Researcher: The target is a DUF2188 domain-containing protein from Ruegeria, possibly just one domain: MSDKCKSELVDGYRFEIEIYRLDNQNKWTLKAVDCKDASYGWDDKFVSDQEALSAAIEILNNEGALGFMGKDTKP

The starting binder is this nanobody, numbered sequentially along its chain: QVQLQESGGGSVQAGGSLRLSCVASGSISSFYRMDWYRQAPGKQRELVAGIFSFGLIAYGDFVKGRFTISRDNAKNTVYLQMDSLKPEDTAVYYCAAIKSRSSGGEYDYWGHGTQVTVSS

Folding the sequences together gives this model.
Amino acid sequence: MSDKCKSELVDGYRFEIEIYRLDNQNKWTLKAVDCKDASYGWDDKFVSDQEALSAAIEILNNEGALGFMGKDTKP
Amino acid sequence: QVQLQESGGGSVQAGGSLRLSCVASGSISSFYRMDWYRQAPGKQRELVAGIFSFGLIAYGDFVKGRFTISRDNAKNTVYLQMDSLKPEDTAVYYCAAIKSRSSGGEYDYWGHGTQVTVSS
């Protein structure tokens, strides 16, 4: 298994980006973990780890951290 | 005004499975995201799972592959399949929705909740 990890700050919130490929696969899987330890999975696989990393950074910046995590409010 | 109604809760033994449904009174195809939250007595409400309009899926750390969120836009329904249930999964489960990306993470709609009880 091959993997790469990168820590990113978005709006002051830390996200851990994990990109990995099992030995029997020809494409890369993208996962992110937010500062509350929620994990985010993409359905799409990526041809390269560079494409996976770029996709993660783009969506985190486009959606913003609070849009991504949702605000933790009571009903 | 959209109403969310949860169903599928109940009592099961540890190791069992339940499937929760959240039916919306209107179209969900344009909603930015729909989530499941849970709250046990004396605890803070916590994210269980969420699904974004663009297909991204989130899970809380305690899920560890045991739960699966999905949605059916034609039925205006979001599901939570819960497998390998543990007593610590005992809680009221709430469906919630964010209508628009411009809401900045604010939830526009909450369901009334459905009780899940897991016995050892």
């Amino acid at each position: 298994m091959s993997d790469k990890c990168k820590s990113e700050l978005v709006d002051g919130y830390r996200f851990e980006i994990e990109i990995y490929r099992l030995d029997n696969q020809n494409k890369w899987t993208l996962k992110a973990v937010d500062c509350k330890d929620a994990s985010y999975g993409w359905d799409d696989k990526f041809v390269s780890d560079q494409e996976a990393l770029s996709a993660a950074i783009e969506i985190l910046n486009n959606e913003g951290a609070l849009g991504f995590m949702g605000k933790d409010t009571k009903p | 005004q959209v109403q969310l109604q949860e169903s599928g809760g109940g009592s099961v033994q540890a190791g069992g499975s339940l499937r929760l449904s959240c039916v919306a009174s209107g179209s969900i195809s344009s909603f930015y995201r729909m989530d499941w939250y849970r709250q046990a007595p004396g605890k803070q409400r916590e994210l269980v799972a969420g699904i974004f309009s663009f297909g991204l899926i989130a899970y809380g750390d305690f899920v560890k592959g045991r739960f699966t969120i999905s949605r059916d836009n034609a039925k205006n329904t979001v599901y939570l399949q819960m497998d390998s249930l543990k007593p610590e999964d005992t809680a009221v489960y709430y469906c919630a929705a964010i209508k628009s990306r411009s809401s900045g993470g604010e939830y526009d709609y909450w369901g009334h909740g459905t009780q899940v009880t897991v016995s050892s």

How does it sit?

Modeller: All structures and outcomes here are computed, and none is backed by experiment. The binder's CDR2 pairs backbones with a target strand at S39 and G41 and packs against target Y40, W42 and F68. CDR1 and CDR3 meet the helical region around target E63, while CDR3 and the framework reach the target's K71 to P75 tail.

Researcher: What happens with the binder changes L56->M, A58->V and G105->K?

Modeller: L56 packs against target Y40, G41, W42 and F68, A58 touches Y40, and G105 hydrogen-bonds backbone to backbone with K71. The mutant is a poorer predicted binder than the start. It has no reliable pose, so contacts cannot explain why.

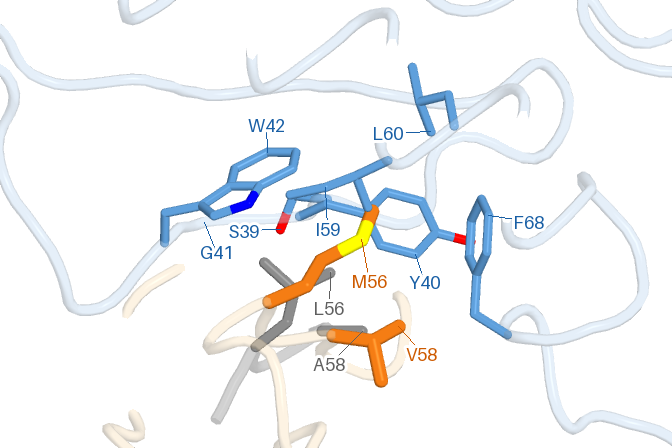
L56->M and A58->V near target Y40, W42 and F68, with old side chains gray, new ones orange and target residues blue. These views use one predicted model apiece and draw its polar contacts as dashes; the discussion ignores those that don't recur across predictions.

Researcher: And L56->I with A58->V?

Modeller: Both original residues rest on target Y40. This mutant ranks far higher and becomes the best design so far. I56 keeps target Y40, W42 and F68, and V58 keeps Y40. These beta-branched side chains may steady the paired strand and fit the aromatic patch more snugly.

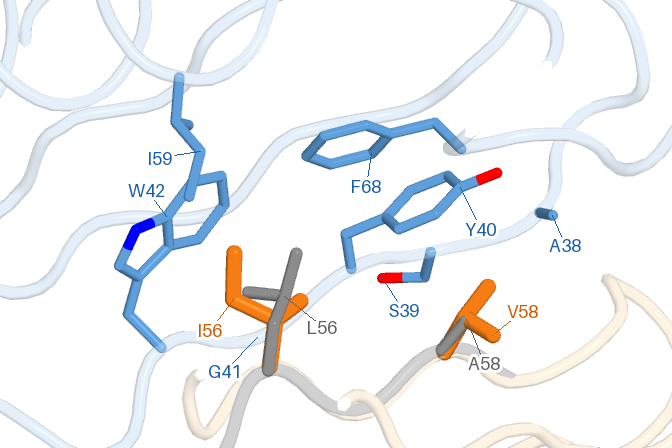
L56->I and A58->V beside target Y40, W42 and F68.

Researcher: From there, V58->I and R101->Y?

Modeller: V58 touches target Y40, while R101 makes a salt bridge with target E63 and hydrogen-bonds to N62's backbone. The mutant ranks far lower, with no dependable placement. Lost charge pairing or crowding at Y40 could contribute.

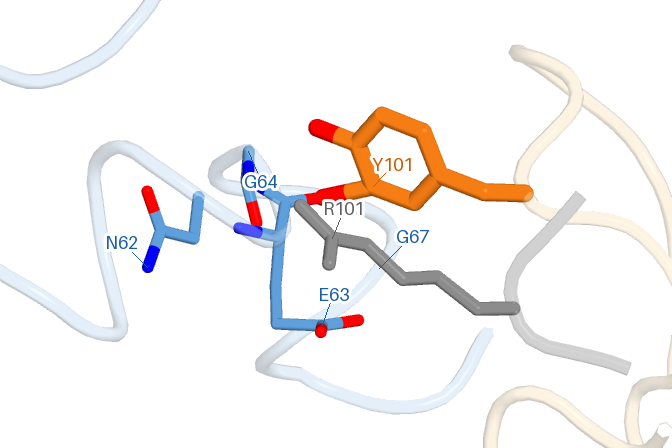
R101->Y near target N62 and E63.

Researcher: What about I56->L with G104->Y?

Modeller: I56 sits on the target's aromatic patch, and G104 grazes target L66 and K71. The result is a much poorer predicted binder whose pose is uncertain. Restoring leucine may surrender some earlier gain, and tyrosine may not suit the CDR3 loop.

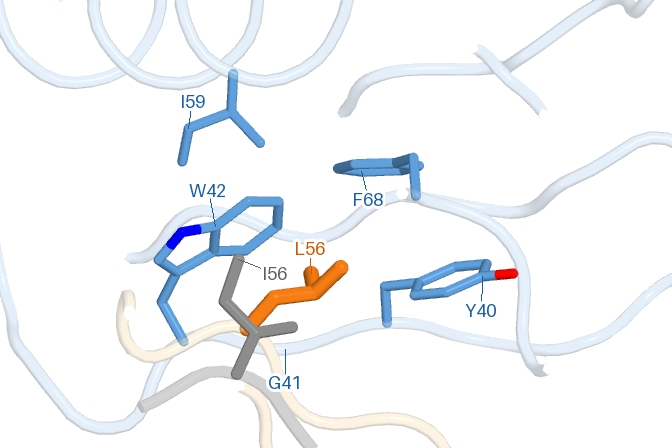
I56->L near target Y40, W42 and F68.

Researcher: Y32->T together with R101->K?

Modeller: Y32 hydrogen-bonds to target E63 and packs against it, and R101 pairs with its charge. This one ranks far lower and finds no convincing pose. Lysine stays positive, but shortening both partners of E63 may be too disruptive.

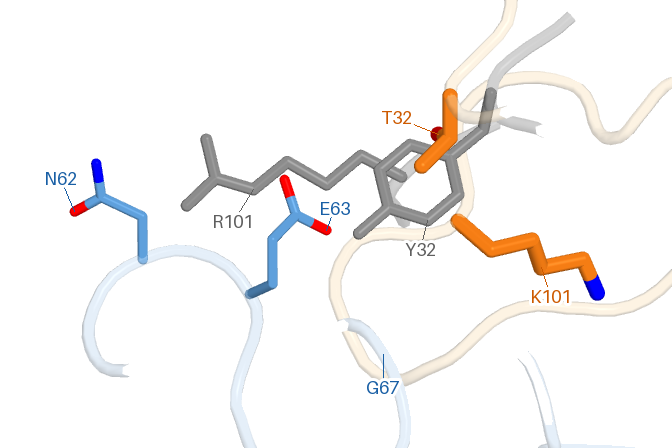
Y32->T and R101->K around target E63.

Researcher: How do Y32->F and F52->W fare?

Modeller: Y32 bonds to target E63, and F52 lies against target Y40 and F68. The mutant is a far poorer predicted binder, without a trustworthy pose. Phenylalanine lacks the hydrogen-bonding hydroxyl, and tryptophan may be too large for the patch.

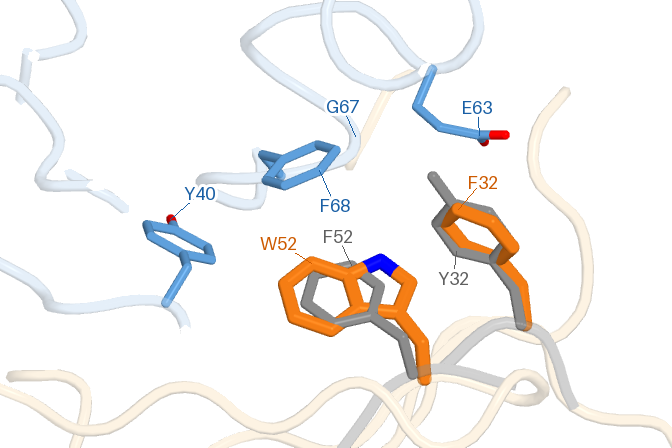
Y32->F and F52->W, overlaid on the earlier design's pose, near target Y40, E63 and F68.

Researcher: And R33->A with R101->Y?

Modeller: R33 hydrogen-bonds to the target backbone at G67 and F68, and R101 engages N62 and E63. Removing both ranks the mutant far lower and leaves its position unresolved. Arginine plausibly suits these backbone oxygens and the acidic side chain.

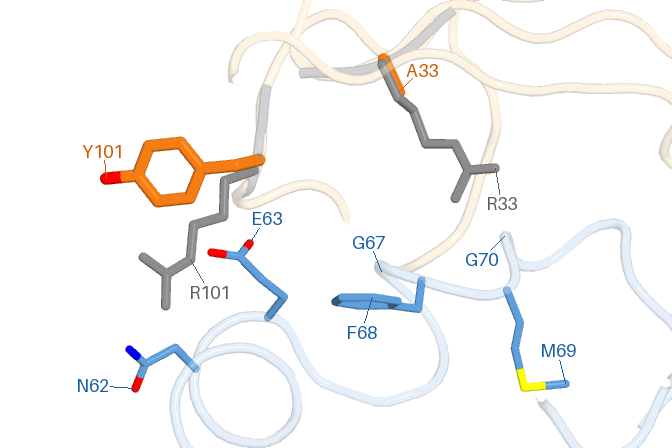
R33->A and R101->Y, overlaid on the earlier design's pose, near target E63, G67 and F68.

Researcher: What of V58->T, Y59->L and G105->M?

Modeller: V58 packs on target Y40, while Y59 and G105 make backbone bonds with target S39 and K71. The mutant ranks far below the best design so far. T58 keeps Y40 and adds a bond to S39's backbone, and L59 preserves the strand pairing. M105 rests on target G67 and G70 without the K71 bond, and binder E106 stops packing on K71. A looser hold on the tail may outweigh the additions.

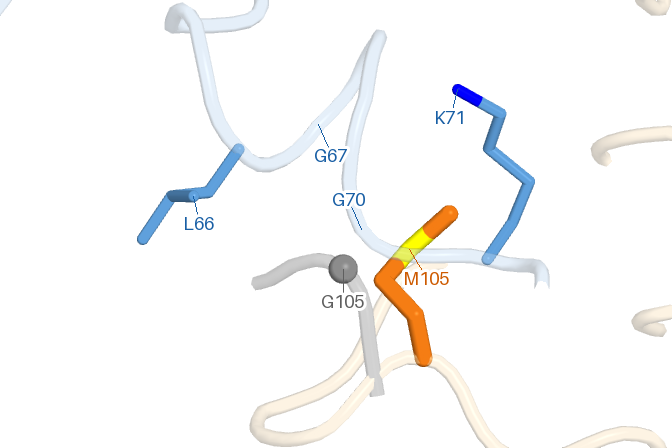
G105->M among target L66, G67, G70 and K71.

Researcher: Y32->L and I56->F?

Modeller: Y32 contacts target E63, and I56 contacts target Y40, W42 and F68. This is a much poorer predicted binder with no settled pose. Leucine offers E63 no polar partner, and phenylalanine may overfill the patch.

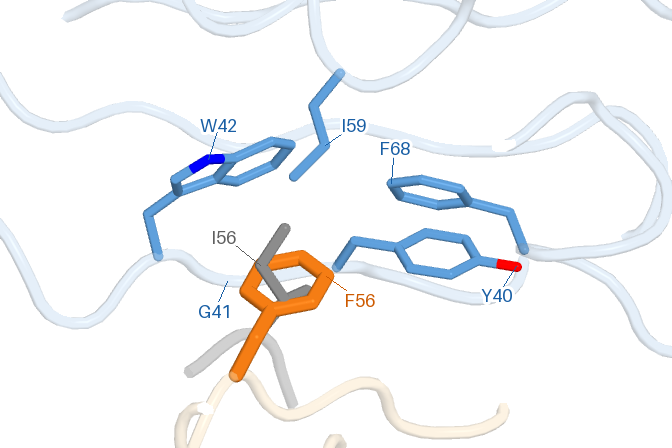
I56->F, overlaid on the earlier design's pose, near target Y40, W42 and F68.

Researcher: What do F54->K and G105->Y do?

Modeller: F54 leans on target I59 and E63, and G105 bonds to target K71's backbone. The mutant ranks far lower, and its docking is unclear. Lysine may cover I59 badly, or tyrosine may crowd the loop.

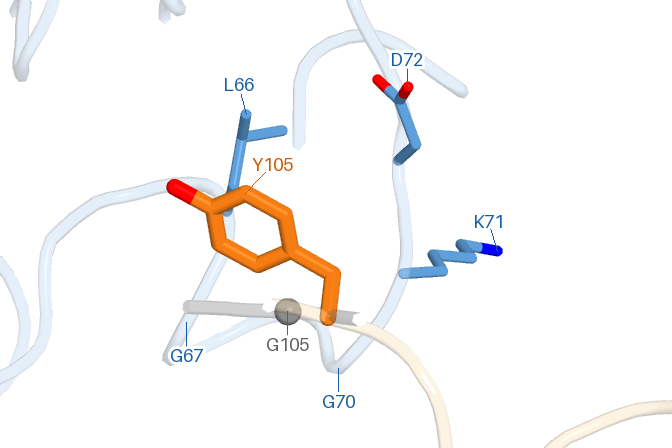
G105->Y near target L66, G70 and K71.

Researcher: And R101->S with G104->W?

Modeller: R101 holds target N62 and E63, while G104 only brushes target L66 and K71. The pair gives a poorer predicted binder. S101 hardly reaches E63 and W104 makes no lasting contact, so the arginine's bonds seem to go unreplaced.

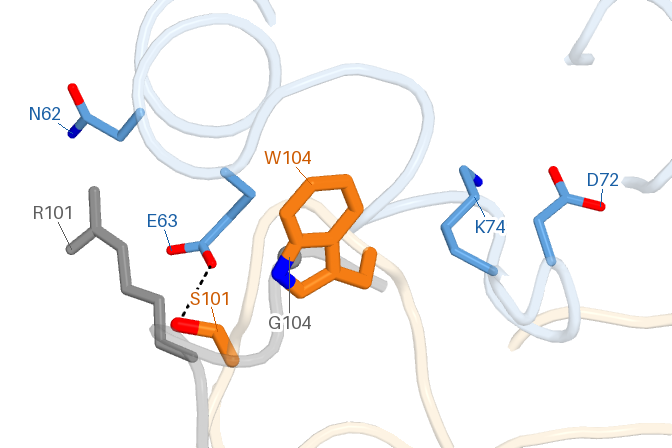
R101->S and G104->W with target N62, E63, D72 and K74.

Researcher: How about Y32->R and G104->N?

Modeller: Y32 hydrogen-bonds to target E63, and G104 lightly touches target L66 and K71. This mutant ranks higher and is now the best design so far. R32 forms a salt bridge with E63 as binder R101 loses its own, and N104 remains peripheral. Position 32 may present the charge better, though neither change appears alone.

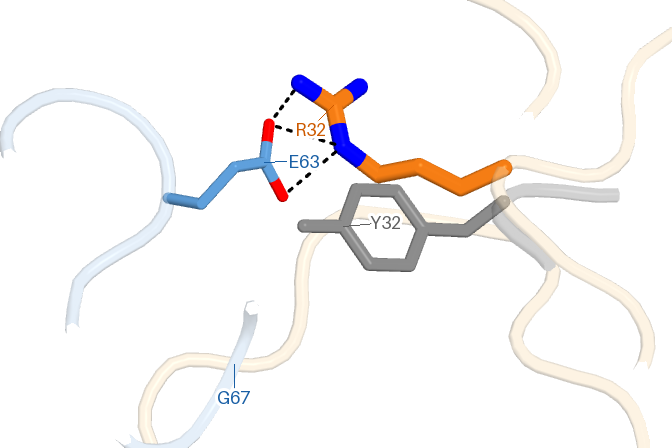
Y32->R near target E63 and G67.

Researcher: On that design, I57->L, I98->M and S103->P?

Modeller: I57 pairs backbones with target G41, I98 has no consistent target contact, and S103 skims target L66 and G67. The mutant is a better predicted binder, so all three changes carry forward. L57 keeps the backbone bond, M98 and P103 touch the target only faintly, and binder W110 packs on target P75. Proline may stiffen CDR3 helpfully, but the contacts explain little.

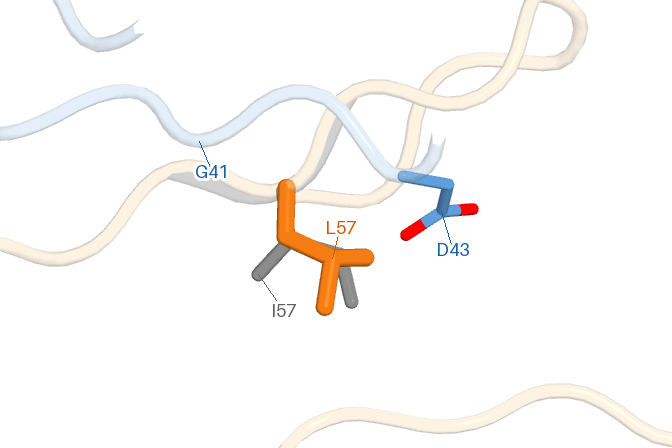
I57->L beside target G41 and D43.

Researcher: What about L57->R, P103->V and G105->S?

Modeller: L57 and G105 bond to the target backbone at G41 and K71, and P103 grazes the helical region. The mutant ranks lower. R57 keeps its bond and adds a salt bridge to target D43, while V103 makes no steady contact. S105 bonds to target L66's backbone and merely packs on K71, and binder Y107 leaves target G70. A shifted CDR3 may cost more than the new contacts bring.

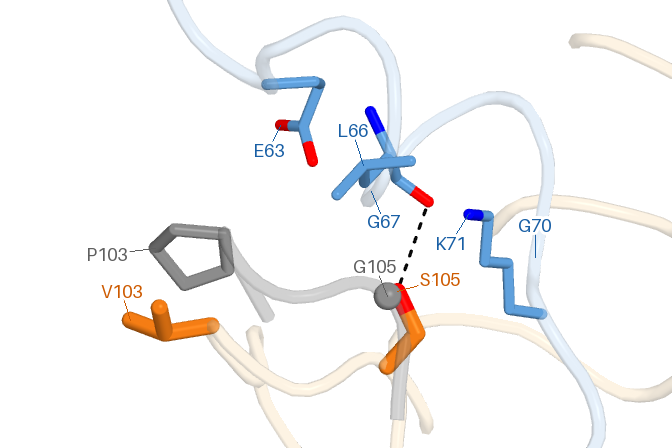
P103->V and G105->S near target L66, G67 and K71.

Researcher: G105->S with Y107->H?

Modeller: G105 bonds to target K71, and Y107 covers target G70. Together the changes make a far poorer predicted binder. S105 keeps the K71 bond and adds bonds to the target backbone at L66 and G67, but H107 has no stable contact. Binder R45 and W110 lose their packing on target K74, and W110 also loses P75, suggesting the tail slips away.

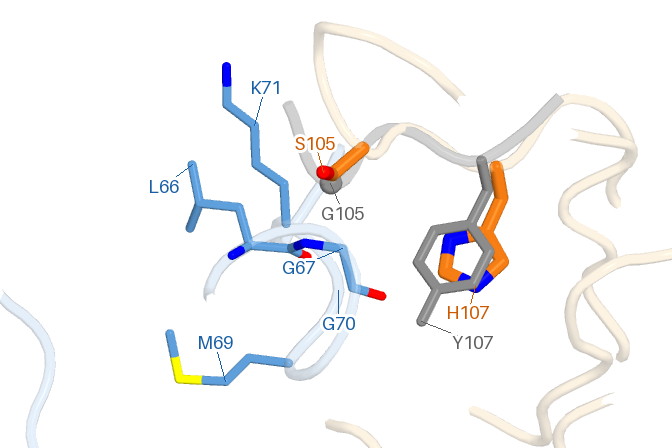
G105->S and Y107->H near target L66, G70 and K71.

Researcher: And P103->E with G105->P?

Modeller: P103 brushes target E63, L66 and G67, and G105 bonds to target K71. The mutant ranks far lower. E103 makes no lasting contact, and P105 packs on L66 and G67 without the K71 bond, perhaps because proline has no backbone NH. The framework again loses its packing on target K74 and P75.

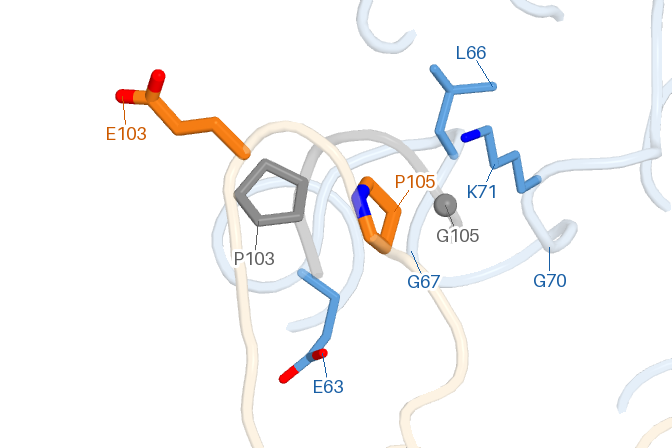
P103->E and G105->P near target E63, L66, G67 and K71.

Researcher: Which design is best overall, and what does this target want?

Modeller: It carries Y32->R, L56->I, I57->L, A58->V, I98->M, S103->P and G104->N, and ranks far above the start, with a confidently predicted interface: QVQLQESGGGSVQAGGSLRLSCVASGSISSFRRMDWYRQAPGKQRELVAGIFSFGILVYGDFVKGRFTISRDNAKNTVYLQMDSLKPEDTAVYYCAAMKSRSPNGEYDYWGHGTQVTVSS

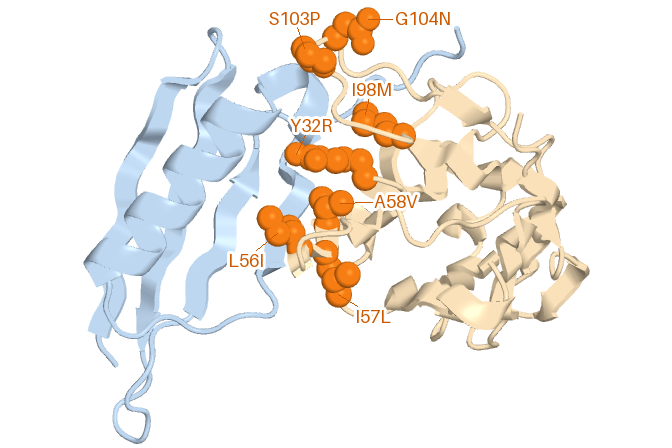
The whole final complex, target pale blue and binder pale orange, with side chains that differ from the start as orange spheres.

The predictions favor a CDR2 whose backbone at 55, 57 and 59 pairs with target D43, G41 and S39. Around target Y40, W42 and F68, they favor F52 with compact, branched hydrophobic side chains at 56 and 58, while F54 covers target I59. Arginines at binder 32, 33 and 101 suit target E63 and nearby backbone oxygens. Binder G105, Y107, R45 and W110 hold the target from G70 to P75.

They argue against enlarging the residues on the aromatic patch, removing polar partners of E63, or replacing G105, since every mutant that does so ranks lower. These changes always come with others, so the case against each is an inference. Extra hydrogen bonds and salt bridges do not appear to pay when the hold on the target's tail loosens.